# An antibody Fv against a Burkholderiales heavy metal transporter

Target, a heavy metal transporter from Burkholderiales (possibly a single domain): MIKLSIPDMSCGHCAGVITKTIKELDHDAVIAFDMPARTALLNTTAAQERVVASLADAGYPATVAR

Starting Fv: VH: EVQLVESGGGLVQPGGSLRLSCAASGLTISRQDMSWVRQAPGKGLEWVSVFTALDNIYNADSVKGRFTISRDNSKNTLYLQMNSLRAEDTAVYYCARYRSRGALEVWGQGTTVTVSS VL: DIQMTQSPSSLSASVGDRVTITCRASQSIGDHLNWYQQKPGKAPKLLIYAADKLYSGVPSRFSGSGSGTDFTLTISSLQPEDFAIYYCQEGNIDDLRATFGPGTKVDIK

The two are predicted to dock like this:
Amino acid sequence: MIKLSIPDMSCGHCAGVITKTIKELDHDAVIAFDMPARTALLNTTAAQERVVASLADAGYPATVAR
Amino acid sequence: EVQLVESGGGLVQPGGSLRLSCAASGLTISRQDMSWVRQAPGKGLEWVSVFTALDNIYNADSVKGRFTISRDNSKNTLYLQMNSLRAEDTAVYYCARYRSRGALEVWGQGTTVTVSS
Amino acid sequence: DIQMTQSPSSLSASVGDRVTITCRASQSIGDHLNWYQQKPGKAPKLLIYAADKLYSGVPSRFSGSGSGTDFTLTISSLQPEDFAIYYCQEGNIDDLRATFGPGTKVDIK
Repeated sequence: MIKLSIPDMSCGHCAGVITKTIKELDHDAVIAFDMPARTALLNTTAAQERVVASLADAGYPATVAR
Repeated sequence: EVQLVESGGGLVQPGGSLRLSCAASGLTISRQDMSWVRQAPGKGLEWVSVFTALDNIYNADSVKGRFTISRDNSKNTLYLQMNSLRAEDTAVYYCARYRSRGALEVWGQGTTVTVSS
Repeated sequence: DIQMTQSPSSLSASVGDRVTITCRASQSIGDHLNWYQQKPGKAPKLLIYAADKLYSGVPSRFSGSGSGTDFTLTISSLQPEDFAIYYCQEGNIDDLRATFGPGTKVDIK
């Protein structure tokens, strides 16, 4: 379980794009969004570095939160 | 580095057609919300059309039914097919990539379309 | 449809001046307001997004404020390279339609 901080995630469209981007890496990934906090909880087999790089490419730079 | 390069502009008569291209590098176009924005000579910026990362398309009322935005992911290229051109379509056409809050983060250099007899 | 207005339409200022440009939306847009700078013959450049967030690489003399319907772009100390046209733009979060204000031209005095 990885918590991502995604400051530019502001709306449902943003969540949709993030979901699509992550599912391209791992179609079985499970994602839970906290829109007010601008965070996502992620359960995936995809490498953390690939997730962050793909989200940055999609326009949603992310950092791992603890 | 992300770069957008427009091409395909030119001189065309009213009622004619043109297809504009926007070649992208440094990004994966299928993951982007991408737009065309135009600027008539001496005028402000006018949004034209968007192709979203979720495969939705929206058009400005002024071009609806005449312009078609499309994307070729294998060529990493966005297109604008412009039909039934009018004098008021004369402008520099930019492609641009969206960021949070609908901000247009990256712009190409523009390509000029002139519609004149 | 959302209408965007800007004030003033043009202004003259000296290097070192504090410049304030306002933008008004016809209905509340929250913080979905973005600011651009455009120089003659060039594409626009993003300055401020989300009303008050400085875009990467933009000098800190630029700042934005406001929410809802009334927004302000401020240049704290005008520099020679800041003479340009400034546009505000509303970003619709559902369909990404973009509505630009008419622009504010900033000229040297």

The site comprised two helical stretches, His13 to Glu24 and Ser54 to Ala58, the loops around Asp8 and Gly59, and Arg38 on a strand. Antibody residues are marked HC (heavy chain) or LC (light chain) and numbered sequentially along each chain; unmarked residues belong to the target. CDR-H1 reached His13, Lys20, Glu24 and Asp57, while CDR-H2 lay along the His13 helix. CDR-H3 met the Asp8 loop, and CDR-L3 touched Cys11 and His13. All structures and outcomes here were predicted computationally, and none was tested by experiment.

1. LC Ile93→Val shortened a CDR-L3 side chain that rested against Cys11. The swap was predicted to be harmless but brought no gain, so the starting design remained the running best. Valine kept the contact, suggesting that the extra carbon of isoleucine contributed little.

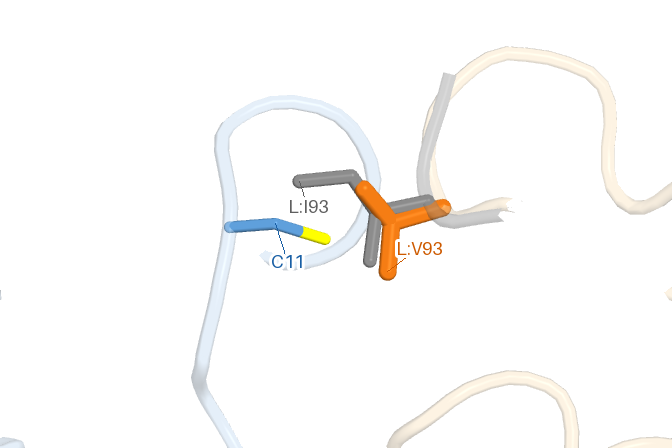
LC Ile93→Val beside Cys11, with the old side chain gray, the new one orange and the target blue. In every panel, a dashed line is a polar contact in that particular model; only those that persist from model to model count as bonds in the text.

2. HC Asp33→Tyr replaced a CDR-H1 carboxylate that lay against His13 and hydrogen-bonded to it. The mutant ranked far lower and was dropped. It could not be placed reliably on the target, perhaps because a bulky ring could not reproduce the close polar pairing with histidine.

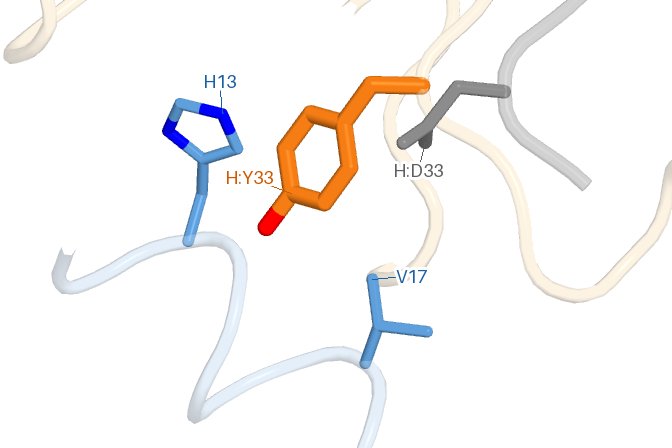
HC Asp33→Tyr, shown with His13 and Val17.

3. HC Gln32→Tyr, HC Thr52→Ser, HC Arg99→Tyr and HC Ser100→Gly came together. The glutamine had bonded to the Asp57 backbone and the threonine had touched His13, while the arginine and serine held Asp8 by its charge and its backbone, respectively. The set was predicted to diminish binding and was not kept. Its pose was uncertain; loss of the salt bridge was a plausible cause, but no swap was isolated.

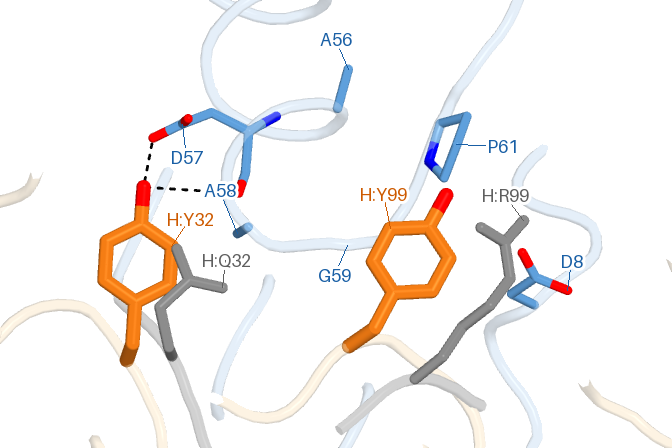
HC Gln32→Tyr and HC Arg99→Tyr, with Asp8, Asp57, Gly59 and nearby target residues.

4. HC Leu54→Pro altered the CDR-H2 residue that lay across His13, Gly16, Val17 and Lys20. This was expected to reduce affinity sharply, and leucine stayed. No dependable complex emerged. Proline probably covered less of the helix face, and its ring may also have distorted the loop.

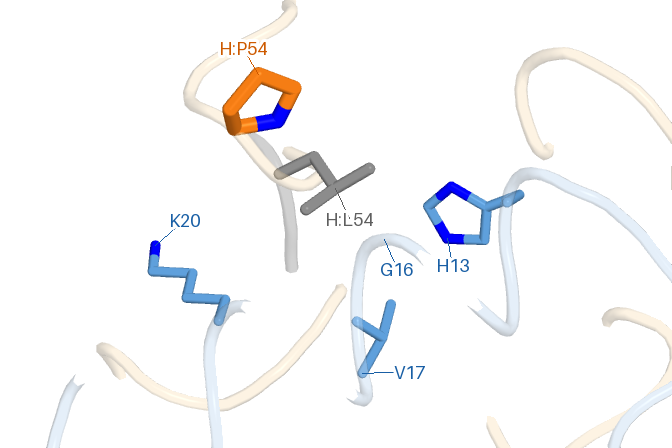
HC Leu54→Pro beside His13, Gly16, Val17 and Lys20.

5. HC Thr28→Ile changed a CDR-H1 residue that bonded to Asp57 through both backbone and side chain. The ranking hardly moved, and the running best stood. Isoleucine only grazed Asp57, and HC Arg31 lost contact with Ala58, so these interactions appeared dispensable.

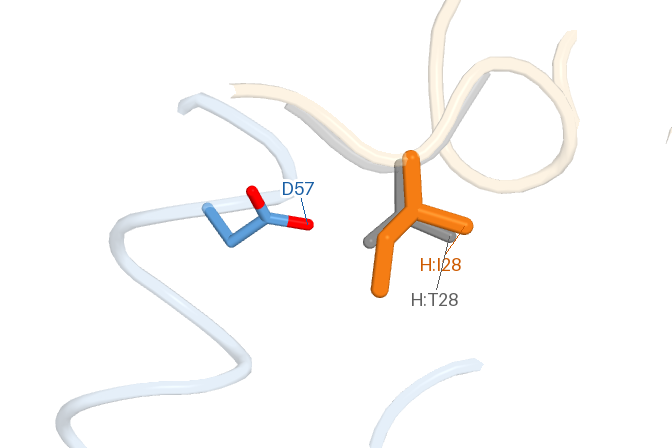
HC Thr28→Ile next to Asp57.

6. HC Leu27→Ser, HC Ser100→Gly, LC Ile93→Leu and LC Asp94→Glu were combined. In that order, the old residues had brushed Asp57, bonded to the Asp8 backbone, touched Cys11 and made no lasting contact. The mutant was expected to be a stronger binder and became the running best. HC Gly100 formed a main-chain hydrogen bond with the Gly59 backbone, while the other swapped positions behaved as before. HC Gln32 gained a bond to the Asp57 side chain, and HC Arg101 left Ser10 for Asp8 and the Pro7 backbone. Glycine may have let CDR-H3 settle more favorably, although this mutant alone could not assign the credit.

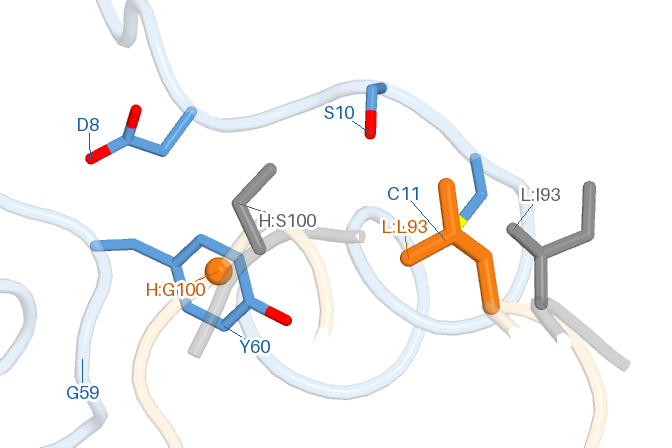
HC Ser100→Gly and LC Ile93→Leu, with Asp8, Ser10, Cys11, Gly59 and Tyr60.

7. HC Ser27→Asn, HC Asp33→Ser, HC Arg97→Met and HC Tyr98→Phe spanned CDR-H1 and CDR-H3. The aspartate had bonded to His13 and the arginine to the Asp57 backbone; the serine and tyrosine had only skimmed Asp57 and Gly59, respectively. Predicted to be very harmful, the combination was discarded. It gave no trustworthy pose, possibly because one or both of the charged hydrogen-bonding groups were needed.

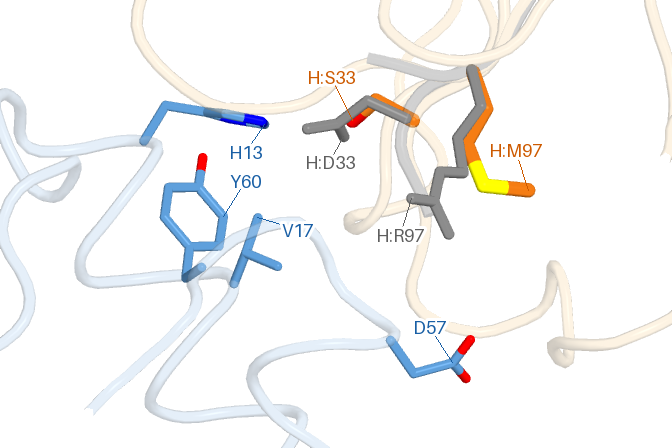
HC Asp33→Ser and HC Arg97→Met overlaid on the earlier pose, with His13, Val17, Asp57 and Tyr60.

8. LC Asp95→Lys reversed the charge of a CDR-L3 residue with no stable partner on the target. The swap was predicted to boost binding and was carried forward. Lysine found no partner either, so the contacts did not explain the gain.

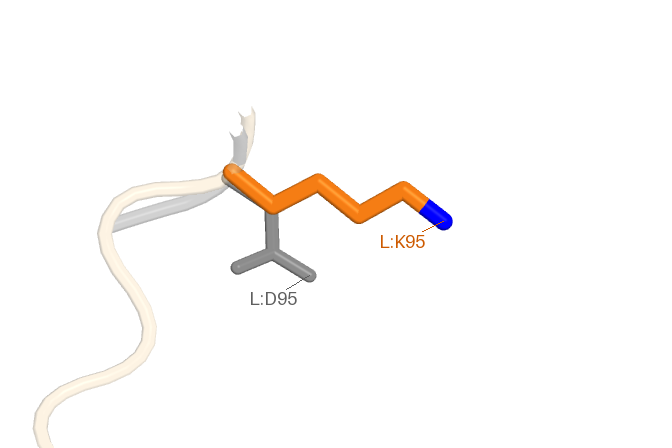
LC Asp95→Lys, with no target residue near enough to draw.

9. HC Gln32→Tyr, now alone, replaced an amide bonded to both the backbone and side chain of Asp57. The mutant ranked about level with the running best and was not adopted. Tyrosine preserved both bonds and leaned on Asp57 and Ala58. New bonds formed elsewhere to Gly59 and Ser10, but HC Thr28, HC Arg31 and HC Ala53 lost interactions, so gains and losses may have cancelled.

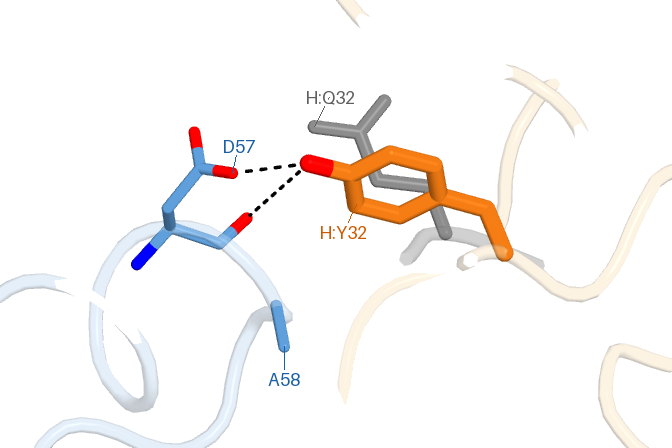
HC Gln32→Tyr beside Asp57 and Ala58.

10. HC Gly100→His added a side chain where the CDR-H3 backbone paired with Gly59. The mutant ranked lower, and glycine was retained. Histidine bonded to Asp8, but the Gly59 pairing disappeared, along with the HC Arg99 salt bridge, the HC Arg101 contact with Asp8 and the HC Gln32 bond to the Asp57 side chain. The new bond apparently could not repay that disruption.

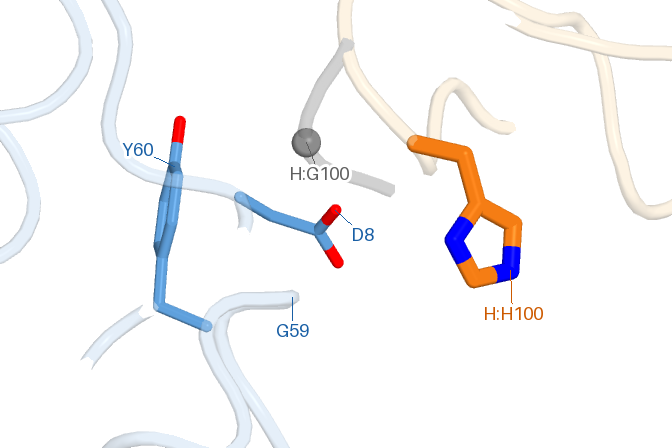
HC Gly100→His, shown with Asp8, Gly59 and Tyr60.

11. HC Arg99→Phe exchanged a CDR-H3 residue that formed a salt bridge with Asp8 and lay against Gly59. A much weaker binder was expected, so arginine stayed. The binding mode was unresolved, but a neutral ring cannot pair with a carboxylate, which may also explain the result with tyrosine here in mutant 3.

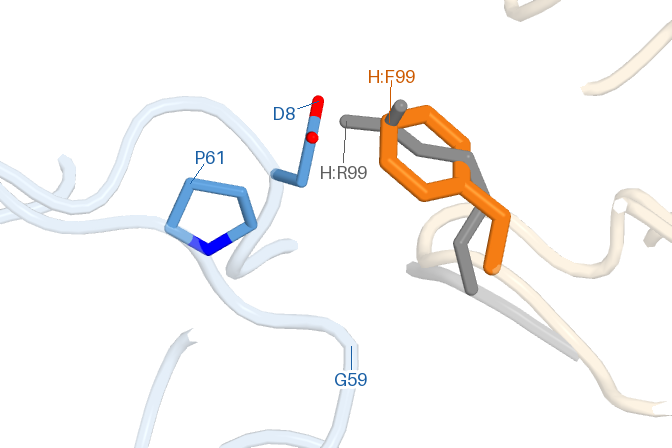
HC Arg99→Phe overlaid on the earlier pose, with Asp8, Gly59 and Pro61.

12. HC Gln32→Lys, HC Leu54→Val, HC Arg99→Tyr and HC Gly100→Arg changed the partners of Asp57, the His13 helix, Asp8 and Gly59, respectively. Together they were predicted to diminish binding greatly and were rejected. No convincing pose was found. Losing HC Arg99 or HC Gly100 had each been costly alone, making those swaps likely contributors, though the blame could not be divided.

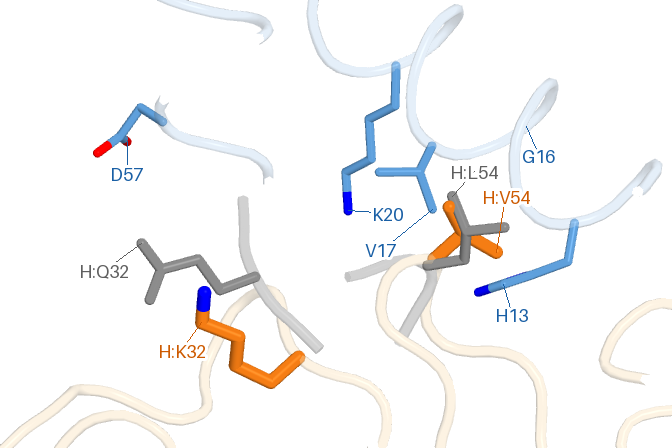
HC Leu54→Val and HC Gln32→Lys, with His13, Gly16, Val17, Lys20 and Asp57.

13. HC Ser27→Leu, HC Ile29→Val, HC Gln32→Tyr and HC Thr52→Ser varied CDR-H1 and CDR-H2. The first two old residues had little or no target contact; the glutamine bonded to Asp57 and the threonine touched His13. Predicted binding was essentially unchanged, as was the running best. Tyrosine again held Asp57 and Ala58, while HC Ser52 scarcely reached His13. HC Thr28 and HC Arg31 released Asp57, losses perhaps offset by new CDR-L3 contacts with Gly12 and His13.

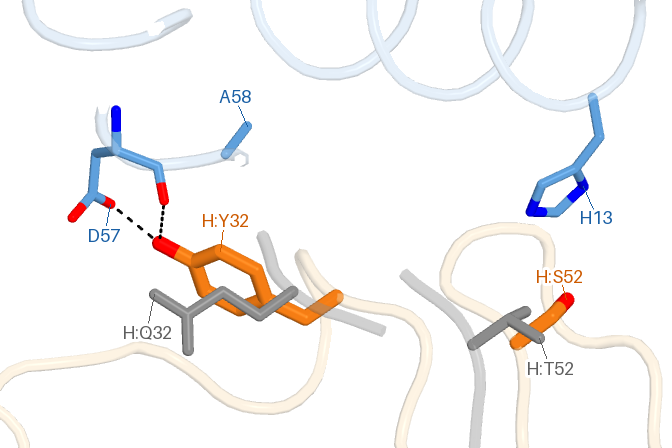
HC Gln32→Tyr and HC Thr52→Ser, with His13, Asp57 and Ala58.

14. HC Gly100→Ser restored the starting residue at the position paired with the Gly59 backbone. The swap was expected to reduce affinity severely and was not kept. Serine turned to Asp8, and the contacts that HC Gln32 and HC Arg101 had gained in mutant 6 vanished, supporting a role for glycine in that improvement. Because serine fared worse than the larger histidine, backbone freedom probably mattered more than size alone.

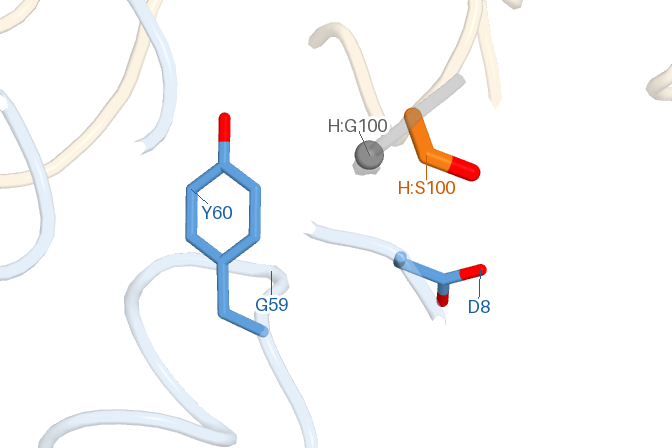
HC Gly100→Ser beside Asp8, Gly59 and Tyr60.

15. HC Tyr58→Val replaced a CDR-H2 ring that had no persistent contact with the target. The swap was predicted to be helpful and joined the running best. Valine also stayed clear of the target, while LC Leu93 shifted from Cys11 to His13. An indirect adjustment of neighboring loops was possible, but the contacts gave no firm explanation.

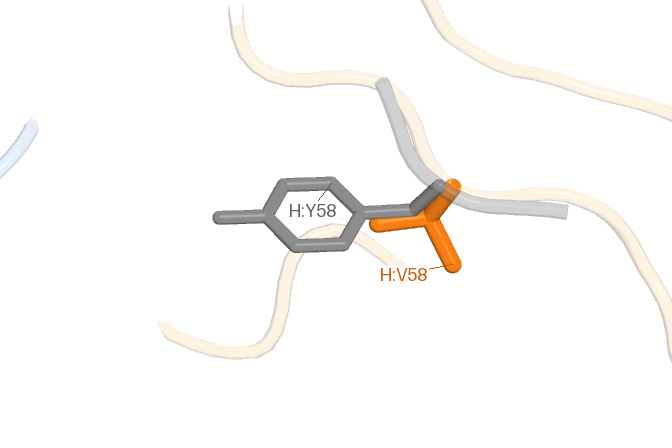
HC Tyr58→Val, with no target residue within drawing range.

Mutant 15 was the best design overall and ranked far higher than the start. It carried HC Leu27→Ser, HC Tyr58→Val, HC Ser100→Gly, LC Ile93→Leu, LC Asp94→Glu and LC Asp95→Lys, and its interface was predicted with confidence.

Final Fv: VH: EVQLVESGGGLVQPGGSLRLSCAASGSTISRQDMSWVRQAPGKGLEWVSVFTALDNIVNADSVKGRFTISRDNSKNTLYLQMNSLRAEDTAVYYCARYRGRGALEVWGQGTTVTVSS VL: DIQMTQSPSSLSASVGDRVTITCRASQSIGDHLNWYQQKPGKAPKLLIYAADKLYSGVPSRFSGSGSGTDFTLTISSLQPEDFAIYYCQEGNLEKLRATFGPGTKVDIK

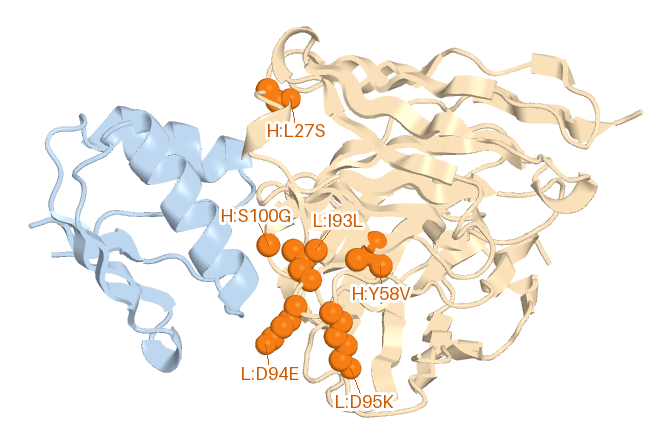
The final complex, with the target pale blue, the Fv pale orange and side chains that differ from the start as orange spheres.

Against this target, the predictions favored an interface carried mainly by the heavy chain. The His13 helix was best served by a short acidic side chain, HC Asp33, and an aliphatic one, HC Leu54. The Asp8 and Gly59 loops favored the positive charge of HC Arg99 beside the flexible backbone of HC Gly100, with HC Arg101 also pairing with Asp8 in the final model. Asp57 was met by hydrogen-bond donors, including HC Arg97 and either glutamine or tyrosine at HC position 32.

The predictions disfavored the aromatic swaps tried at HC positions 33 and 99, proline at HC position 54, and serine or histidine at HC position 100. They tolerated variation at HC position 28 and LC position 93, and preferred LC Lys95 and HC Val58 even though neither made steady contact with the target.